A minibinder against a DUF4279 domain-containing protein from Thalassoglobus

Target sequence: MSVLRVYGQSLDLDAALAACRLKVCATQCRGEKGVSDSDRGFSQNAIFVEFTDVGIDDFERQVENALSFLSQNQTAIADLVGARGVEEAYLDCCIPRLDVAAQSAVFSTRLVHAAGRLNLGLCLSLYEVS

Starting binder, 78 residues: SEEELRELVEEFVKQLKDQLKKDPDYEFVEEKRKFEFEEDGNRYRAKFQFTFRDKDGEEYTVHIMIILFDPDDEFDFN

Here is the predicted structure of the unmutated complex.
């Protein structure tokens, strides 16, 4: 699962969700505890939007779907990323740890610049696989 | 190990930076790097900032983050 992640300590979740034209798949409230055993609650409020369900084994398609997501939803993404209280926003793709160096060409300059124009960072989540 | 992850990430960033420098539509201006290791959370983070100048002379910065996740931890969106 690859997601748009939008974070802010002061992000007003109710207001941002009410205005959001994207399909939100999850939210996170600062101070609430997640499914981990951490005694700390979440450090920030967050909104997550799934842009593809393509798995860890097809990074190229994740990147292509990310580009389509940005192209088709520019205004909605810009509005969400620019919402009051948003401090960081990332487009998060996932790959096996072993493949990260080999996938640099797939993580294309086109995606880097498209995300940058929308004030989005890019995140690669590396997963251990046997 | 942290050293193996750092080398892997540095190679990815080197290759990506080389590609970004070849794009004729943008001038590559600056790179900044930060590596963070959180042993208690068993997480590794590498943060990179690339600053570009477009054809109109406007500069912008792209933030890139590389995170190691345990597959069993993906439900905790820190």
């Amino acid at each position: 699962m690859s997601v748009l992640r939008v974070y802010g300590q002061s992000l007003d979740l109710d207001a941002a969700l009410a205005a959001c034209r994207l399909k939100v798949c999850a939210t996170q409230c600062r101070g609430e505890k997640g499914v981990s055993d951490s005694d700390r609650g979440f450090s920030q409020n967050a909104i997550f939007v799934e842009f593809t369900d393509v798995g860890i084994d097809d990074f190229e398609r994740q990147v292509e779907n990310a580009l389509s997501f940005l192209s088709q939803n520019q205004t909605a993404i810009a509005d969400l990323v620019g919402a009051r209280g948003v401090e960081e926003a990332y487009l998060d793709c996932c790959i096996p740890r072993l493949d990260v160096a080999a996938q640099s060409a797939v993580f294309s300059t086109r995606l880097v610049h498209a995300a940058g124009r929308l004030n989005l960072g890019l995140c690669l989540s590396l997963y251990e696989v046997s | 190990s942290e050293e193996e992850l750092r080398e892997l990430v540095e190679e990815f960033v080197k290759q990506l930076k080389d590609q970004l420098k070849k794009d004729p539509d943008y001038e590559f201006v600056e790179e900044k790097r930060k590596f963070e290791f959180e042993e208690d959370g068993n997480r590794y983070r590498a943060k990179f900032q690339f600053t570009f100048r477009d054809k109109d002379g406007e500069e912008y910065t792209v933030h890139i983050m590389i995170i190691l996740f345990d597959p069993d931890d993906e439900f905790d969106f820190n």

The site combined a strand, a helix and neighbouring loops of the target. The binder's third strand paired with target Leu122, Leu124 and Leu126, its first helix lay across target Val100 and Phe107, and its Tyr26, Phe52 and Tyr60 met target His113. All structures and outcomes described here were computed predictions, untested by experiment. Each round mutated the best design so far, called the parent sequence. Residues belong to the binder unless assigned to the target.

The first mutant carried Leu8 to Val, Leu20 to Met, Phe69 to Leu and Pro71 to Ile; predicted binding was preserved. Val8 lost target Val100 and Met20 lost target Val112, but Leu69 added backbone pairing with target Glu128. Losses and gains may have balanced, and the parent sequence was kept.

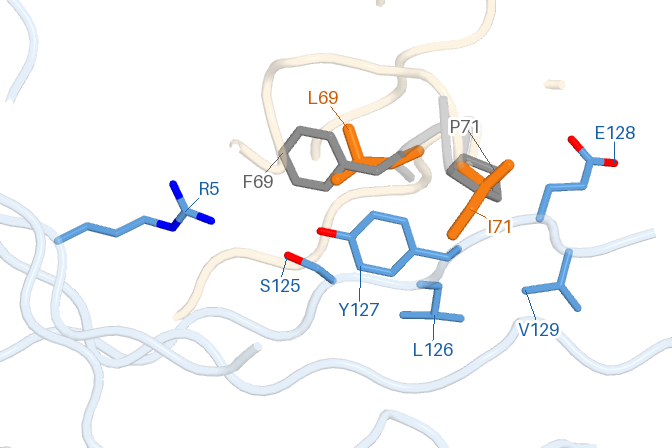
Phe69 to Leu and Pro71 to Ile beside target Leu126, Tyr127 and Glu128, with old side chains gray, new ones orange and target residues blue. Here and below, any dashes link polar atoms that lie close in one sampled model; only those that persist from model to model count as bonds in the text.

In round two, the predicted effect of Gln19 to Asn, Pro71 to Gln and Asn78 to Val was neutral. Residues 19 and 78 had only grazed the target, and Gln71 gave up packing on target Glu128, apparently at little cost. None was adopted.

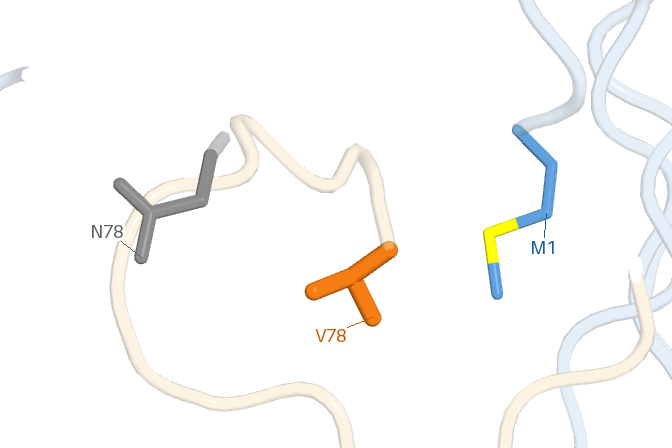
Asn78 to Val near target Met1, with the old binder overlaid on the new pose.

Following Ile64 to Phe and Leu68 to Tyr in round three, the binder was predicted to bind more strongly. Ile64 had scarcely reached the target, whereas the larger ring packed against target Phe107, Val112 and Leu122, plausibly filling a hydrophobic gap. Tyr68 added a hydrogen bond to target Glu128. Both entered the parent sequence, their contributions unseparated.

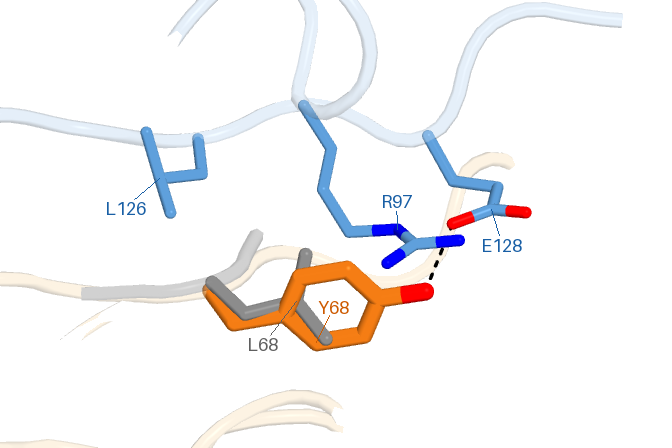
Leu68 to Tyr with target Arg97, Leu126 and Glu128.

Given Leu8 to Arg, Leu16 to Phe, Leu20 to Ala and Tyr60 to His in round four, expected binding was diminished. Arg8 put positive charge beside target Arg97, Ala20 no longer reached target Thr109 and Val112, and His60 lost the hydrogen bond to target His113. Any of these could have outweighed the new contact of Phe16 with target Phe107, and the set was discarded.

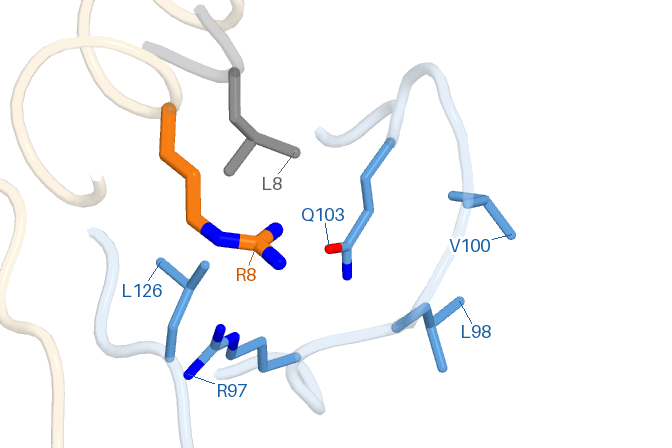
Leu8 to Arg near target Arg97 and Val100.

In round five, Phe12 to Gln, Tyr60 to His and Phe69 to Ile weakened predicted binding and were dropped. Phe12 had nestled among target Val100, Val106, Phe107 and Leu124; glutamine retained only the last, and its polar amide probably suited these nonpolar surroundings poorly. His60 again lacked the bond to target His113, while Ile69 kept its strand pairing.

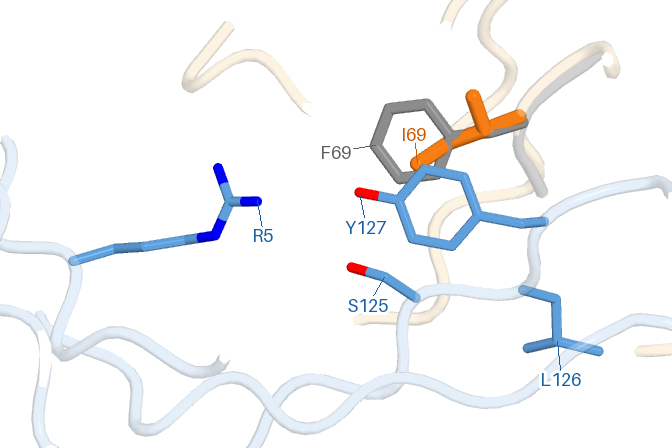
Phe69 to Ile beside target Ser125, Leu126 and Tyr127.

The round-six variant, with Tyr60 to Asn, Glu74 to Leu and Asp76 to Gln, was indistinguishable from the parent sequence in predicted binding and did not replace it. Asn60 made no stable contact, while Leu74 settled on target Val35. Unless that gain compensated, losing Tyr60 was unlikely to explain the previous two results alone.

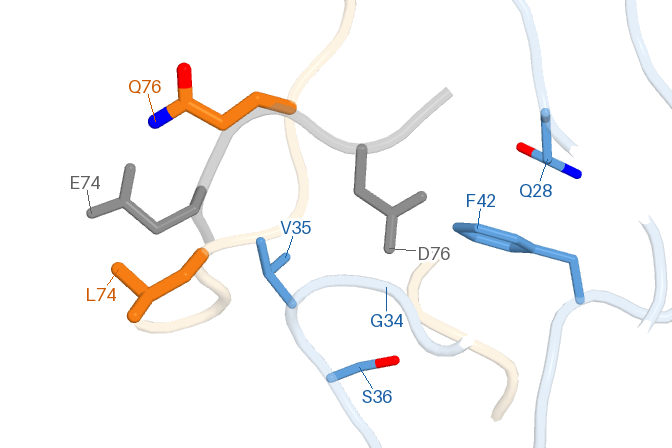
Glu74 to Leu and Asp76 to Gln near target Val35, Ser36 and Phe42.

The seventh mutant carried Glu3 to Pro, Ile67 to Val and Asn78 to His; predicted binding was enhanced, and it became the parent sequence. Pro3 lay off the interface, Val67 kept its strand pairing but left target Cys123, and residue 78 exchanged contacts with target Gln28 and Phe42 for a backbone hydrogen bond to target Arg5. These changes offered no clear explanation.

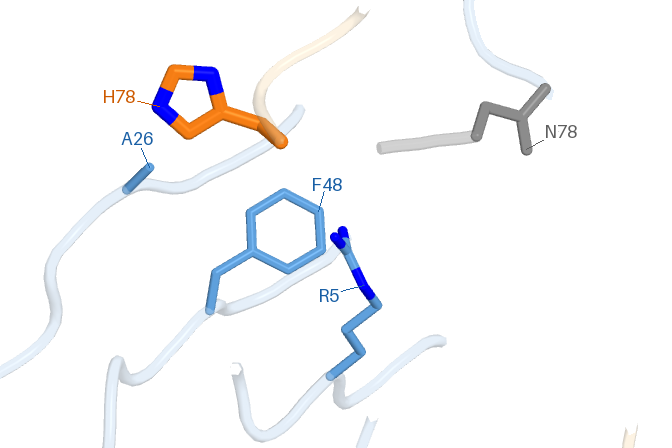
Asn78 to His near target Arg5, Ala26 and Phe48, with the old binder overlaid on the new pose.

In round eight, the predicted effect of Leu5 to Lys, Val62 to Pro, Val67 to Ser and Phe77 to Tyr was a reduction. Lys5 lost packing on target Arg97, although Tyr77 gained target Tyr7 and Phe48. Pro62 still touched target Val112 and Ser67 stayed paired, but both favor strands less than valine does, and Phe64 slipped off target Phe107. The parent sequence stood.

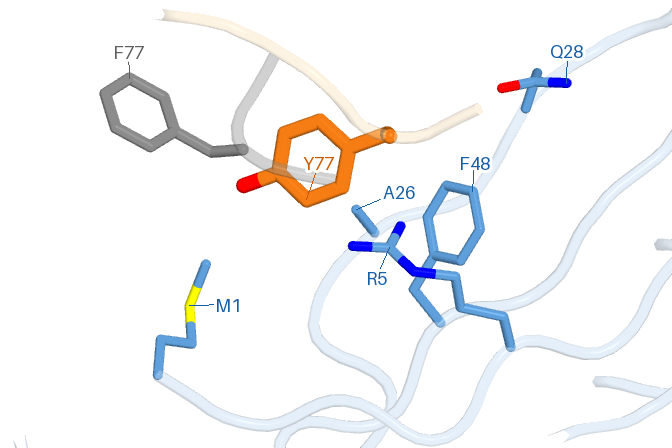
Phe77 to Tyr near target Arg5 and Phe48, with the old binder overlaid on the new pose.

Following Phe12 to Met, Asp23 to Ser and Tyr68 to Glu in round nine, the binder was expected to bind more weakly. Met12 still met target Phe107 and Leu124, though perhaps less snugly than a rigid ring. Ser23 lost target Thr109, and Glu68 traded its contacts with target Leu126 and Glu128 for a salt bridge to target Arg97. Nothing was carried forward.

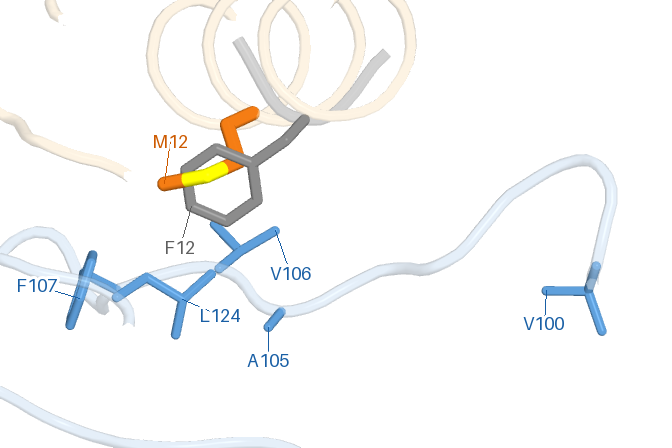
Phe12 to Met among target Val106, Phe107 and Leu124.

Given Leu20 to Ile, Phe52 to Ala and Tyr68 to Trp in round ten, modelled binding was diminished. Ile20 only brushed target Thr109 and Val112, and Ala52 abandoned target Val112 and His113, probably leaving that helix poorly covered. Trp68 kept the hydrogen bond to target Glu128 but lost its packing. The mutations were set aside.

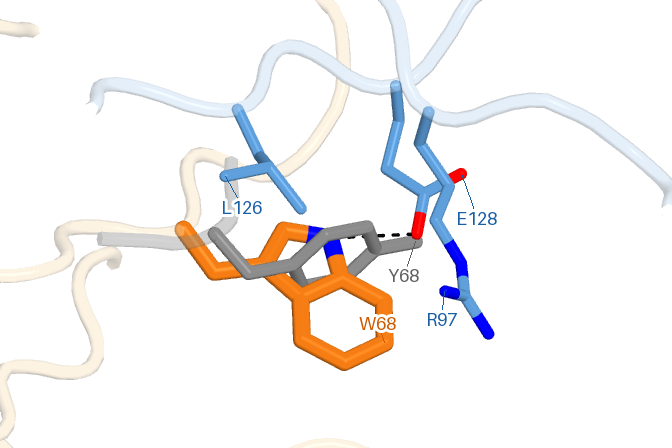
Tyr68 to Trp with target Arg97, Leu126 and Glu128.

In round eleven, Gln19 to Ala, Tyr68 to Leu and Asp73 to Ile left predicted binding unchanged and were not retained. Ala19 gave up hydrogen bonds to target Thr109 and the target Phe107 backbone, and Leu68 touched only target Leu126. Such polar contacts seemed dispensable, perhaps because water could replace them.

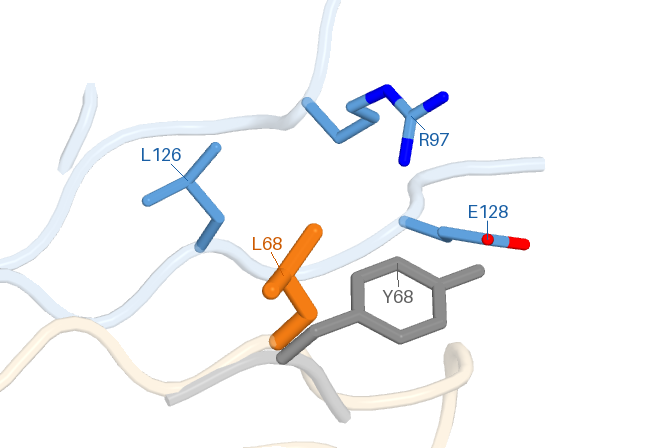
Tyr68 to Leu with target Arg97, Leu126 and Glu128.

The round-twelve variant, with Glu4 to Lys and Phe69 to Leu, matched the parent sequence in predicted binding, and the parent was kept. Lys4 lost the salt bridge to target Arg97, and Leu69 lost its pairing with target Leu126 and its packing on target Ser125 and Tyr127. Neither position appeared essential.

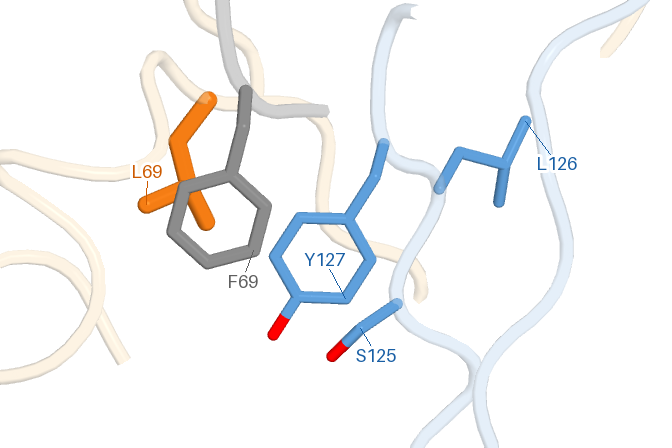
Phe69 to Leu beside target Ser125, Leu126 and Tyr127.

The thirteenth mutant carried Leu8 to Glu, Glu11 to Phe, Val67 to His and Tyr68 to Asn; predicted binding was enhanced. Glu8 replaced nonpolar packing with a salt bridge to target Arg97, taking over from Glu4. Phe11 packed on target Ala102 and Gln103, where glutamate had held no contact, and Phe12 gained target Ile95 and Ser104. His67 hydrogen-bonded to target Ser125, while Asn68 largely withdrew. A better-seated helix was a plausible cause, and all four joined the parent sequence.

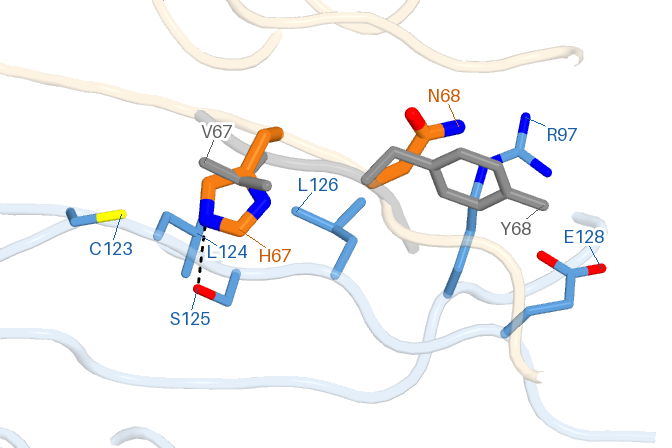
Val67 to His and Tyr68 to Asn near target Arg97, Ser125 and Leu126.

In round fourteen, the predicted effect of Lys47 to Arg, Phe64 to Ala, Phe77 to Trp and His78 to Asn was a reduction, and none was kept. Arg47 gained a salt bridge to target Glu88, Trp77 made no lasting contact, and Asn78 moved from target Tyr7 to target Ser43. Ala64 vacated the space between target Phe107, Val112 and Leu122, the likeliest cost in view of round three.

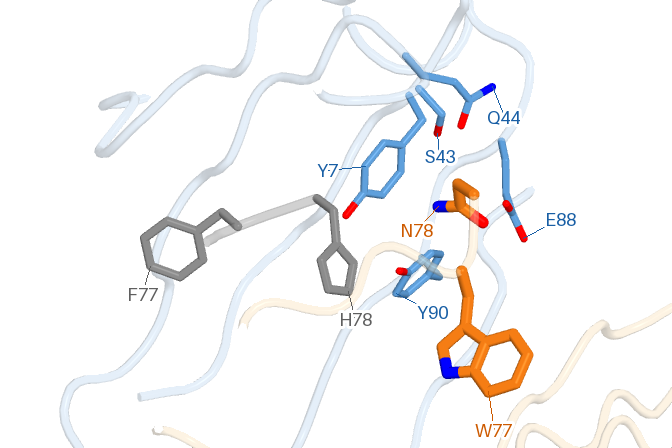
His78 to Asn and Phe77 to Trp near target Tyr7 and Ser43, with the old binder overlaid on the new pose.

Following Phe11 to Gln, Tyr26 to Leu and Gly41 to Pro in round fifteen, the binder was predicted to bind more weakly. Gln11 lost target Ala102 and Gln103, and Leu26 lost the hydrogen bond to target Arg117. Pro41, away from the interface, may have strained its loop. The pose shifted and the Glu8 salt bridge broke; the parent sequence remained.

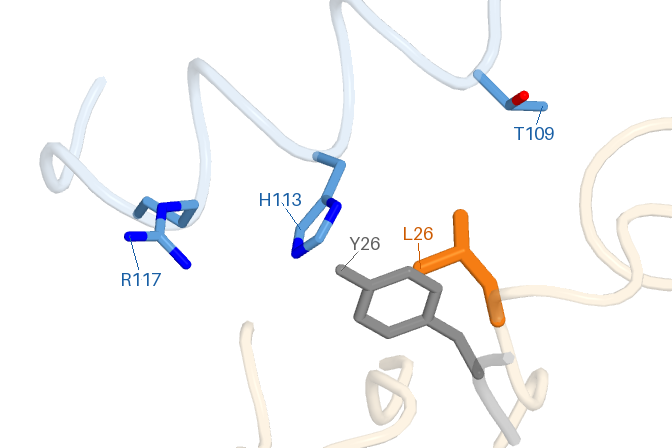
Tyr26 to Leu near target Thr109, His113 and Arg117.

Given His67 to Val and Phe75 to Pro in round sixteen, expected binding was unaltered, and neither was adopted. Val67 kept the backbone pairing and packed on target Ser125 without the side-chain hydrogen bond, while residue 75 stayed clear of the target. Histidine therefore seemed unlikely to account for the gain in round thirteen.

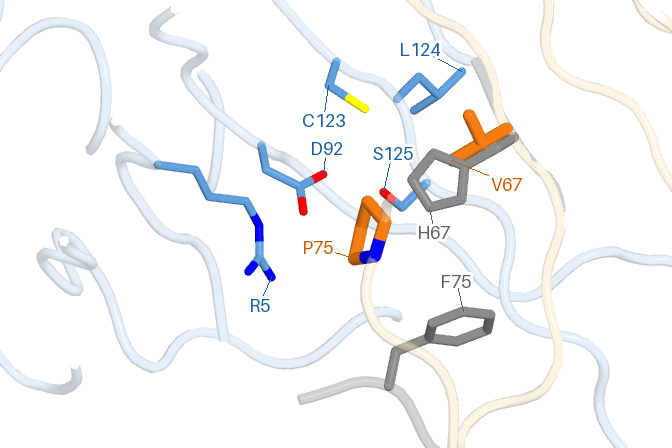
His67 to Val and Phe75 to Pro, shown with target Arg5, Leu124 and Ser125.

In round seventeen, Phe12 to Leu, Tyr26 to Phe, Phe52 to Met and Asp76 to Asn weakened predicted binding and were discarded. The smaller Leu12 lost target Ile95, Gln103 and Leu126. Phe26 lacked the hydroxyl that had bonded to target Arg117, and Met52 left target Val112 and His113. Nonpolar character alone appeared insufficient without the matching shape.

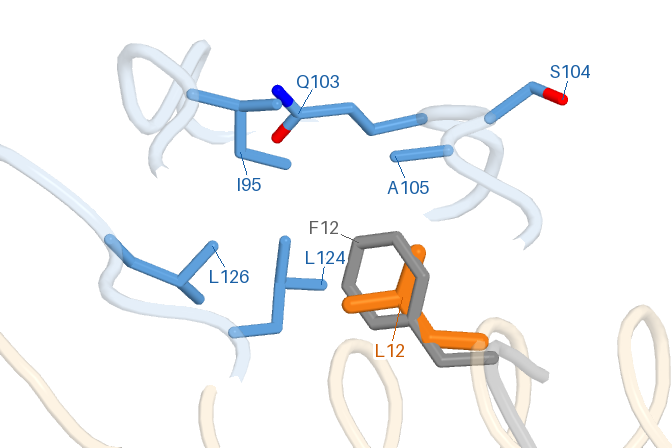
Phe12 to Leu among target Ile95, Ser104, Leu124 and Leu126.

The round-eighteen variant, with Tyr26 to Leu, Lys32 to Pro and Gly41 to Pro, was inferior to the parent sequence in predicted binding and was dropped. Leu26 lost both target His113 and Arg117. Neither proline touched the target, but Pro32 could have disturbed the binder's first strand, so the cost could not be assigned to Leu26 alone.

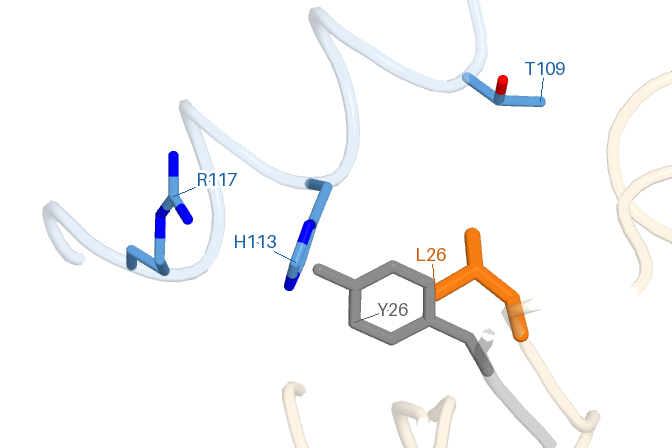
Tyr26 to Leu with target Thr109, His113 and Arg117.

The nineteenth mutant carried Arg6 to Lys, Phe11 to Gln, His67 to Val and Glu74 to Lys; predicted binding was diminished, and the parent sequence stayed. Lys6 lay off the interface, Lys74 gained target Arg5 and Tyr127, and Val67 had been tolerated before. Suspicion fell on Gln11, which again lost target Ala102 and Gln103 as Phe12 lost target Ile95.

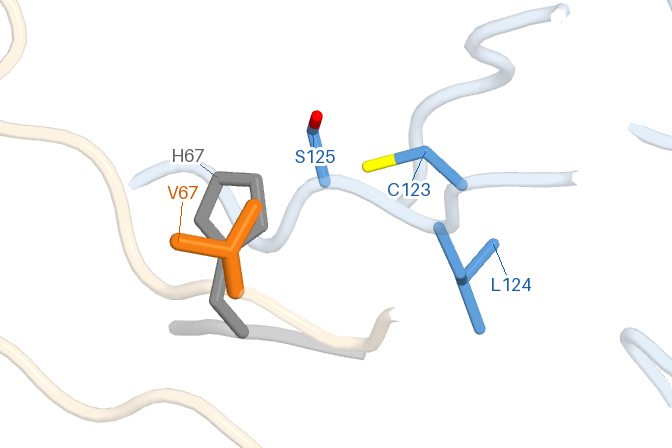
His67 to Val beside target Cys123, Leu124 and Ser125.

The best design came from round thirteen and was predicted to bind far better than the start, with a confidently modelled interface. It carried Pro3, Glu8, Phe11, Phe64, His67, Asn68 and His78.

Final binder: SEPELREEVEFFVKQLKDQLKKDPDYEFVEEKRKFEFEEDGNRYRAKFQFTFRDKDGEEYTVHFMIHNFDPDDEFDFH

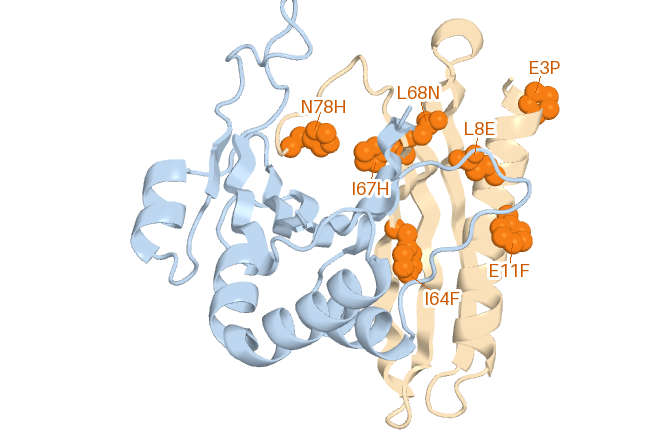
The final complex, with the target pale blue, the binder pale orange and side chains that differ from the start as orange spheres.

The predictions favored a strand paired with target Leu122, Leu124 and Leu126 through binder residues 63, 65 and 67, flanked by aromatic packing. Although no mutation was tested alone, the pattern pointed to phenylalanine at 64 against target Phe107 and Val112, at 12 against target Ile95 and Leu124, and at 11 on target Ala102 and Gln103. The target helix was best served by Tyr26, Phe52 and leucine or methionine at 20, and target Arg97 was suited by an acid at 8. Positions 19, 67, 68 and 69 accepted alternatives. The changes to avoid, by the same predictions, were smaller or polar replacements for those aromatic residues, arginine at 8, and proline within the strands or at 41.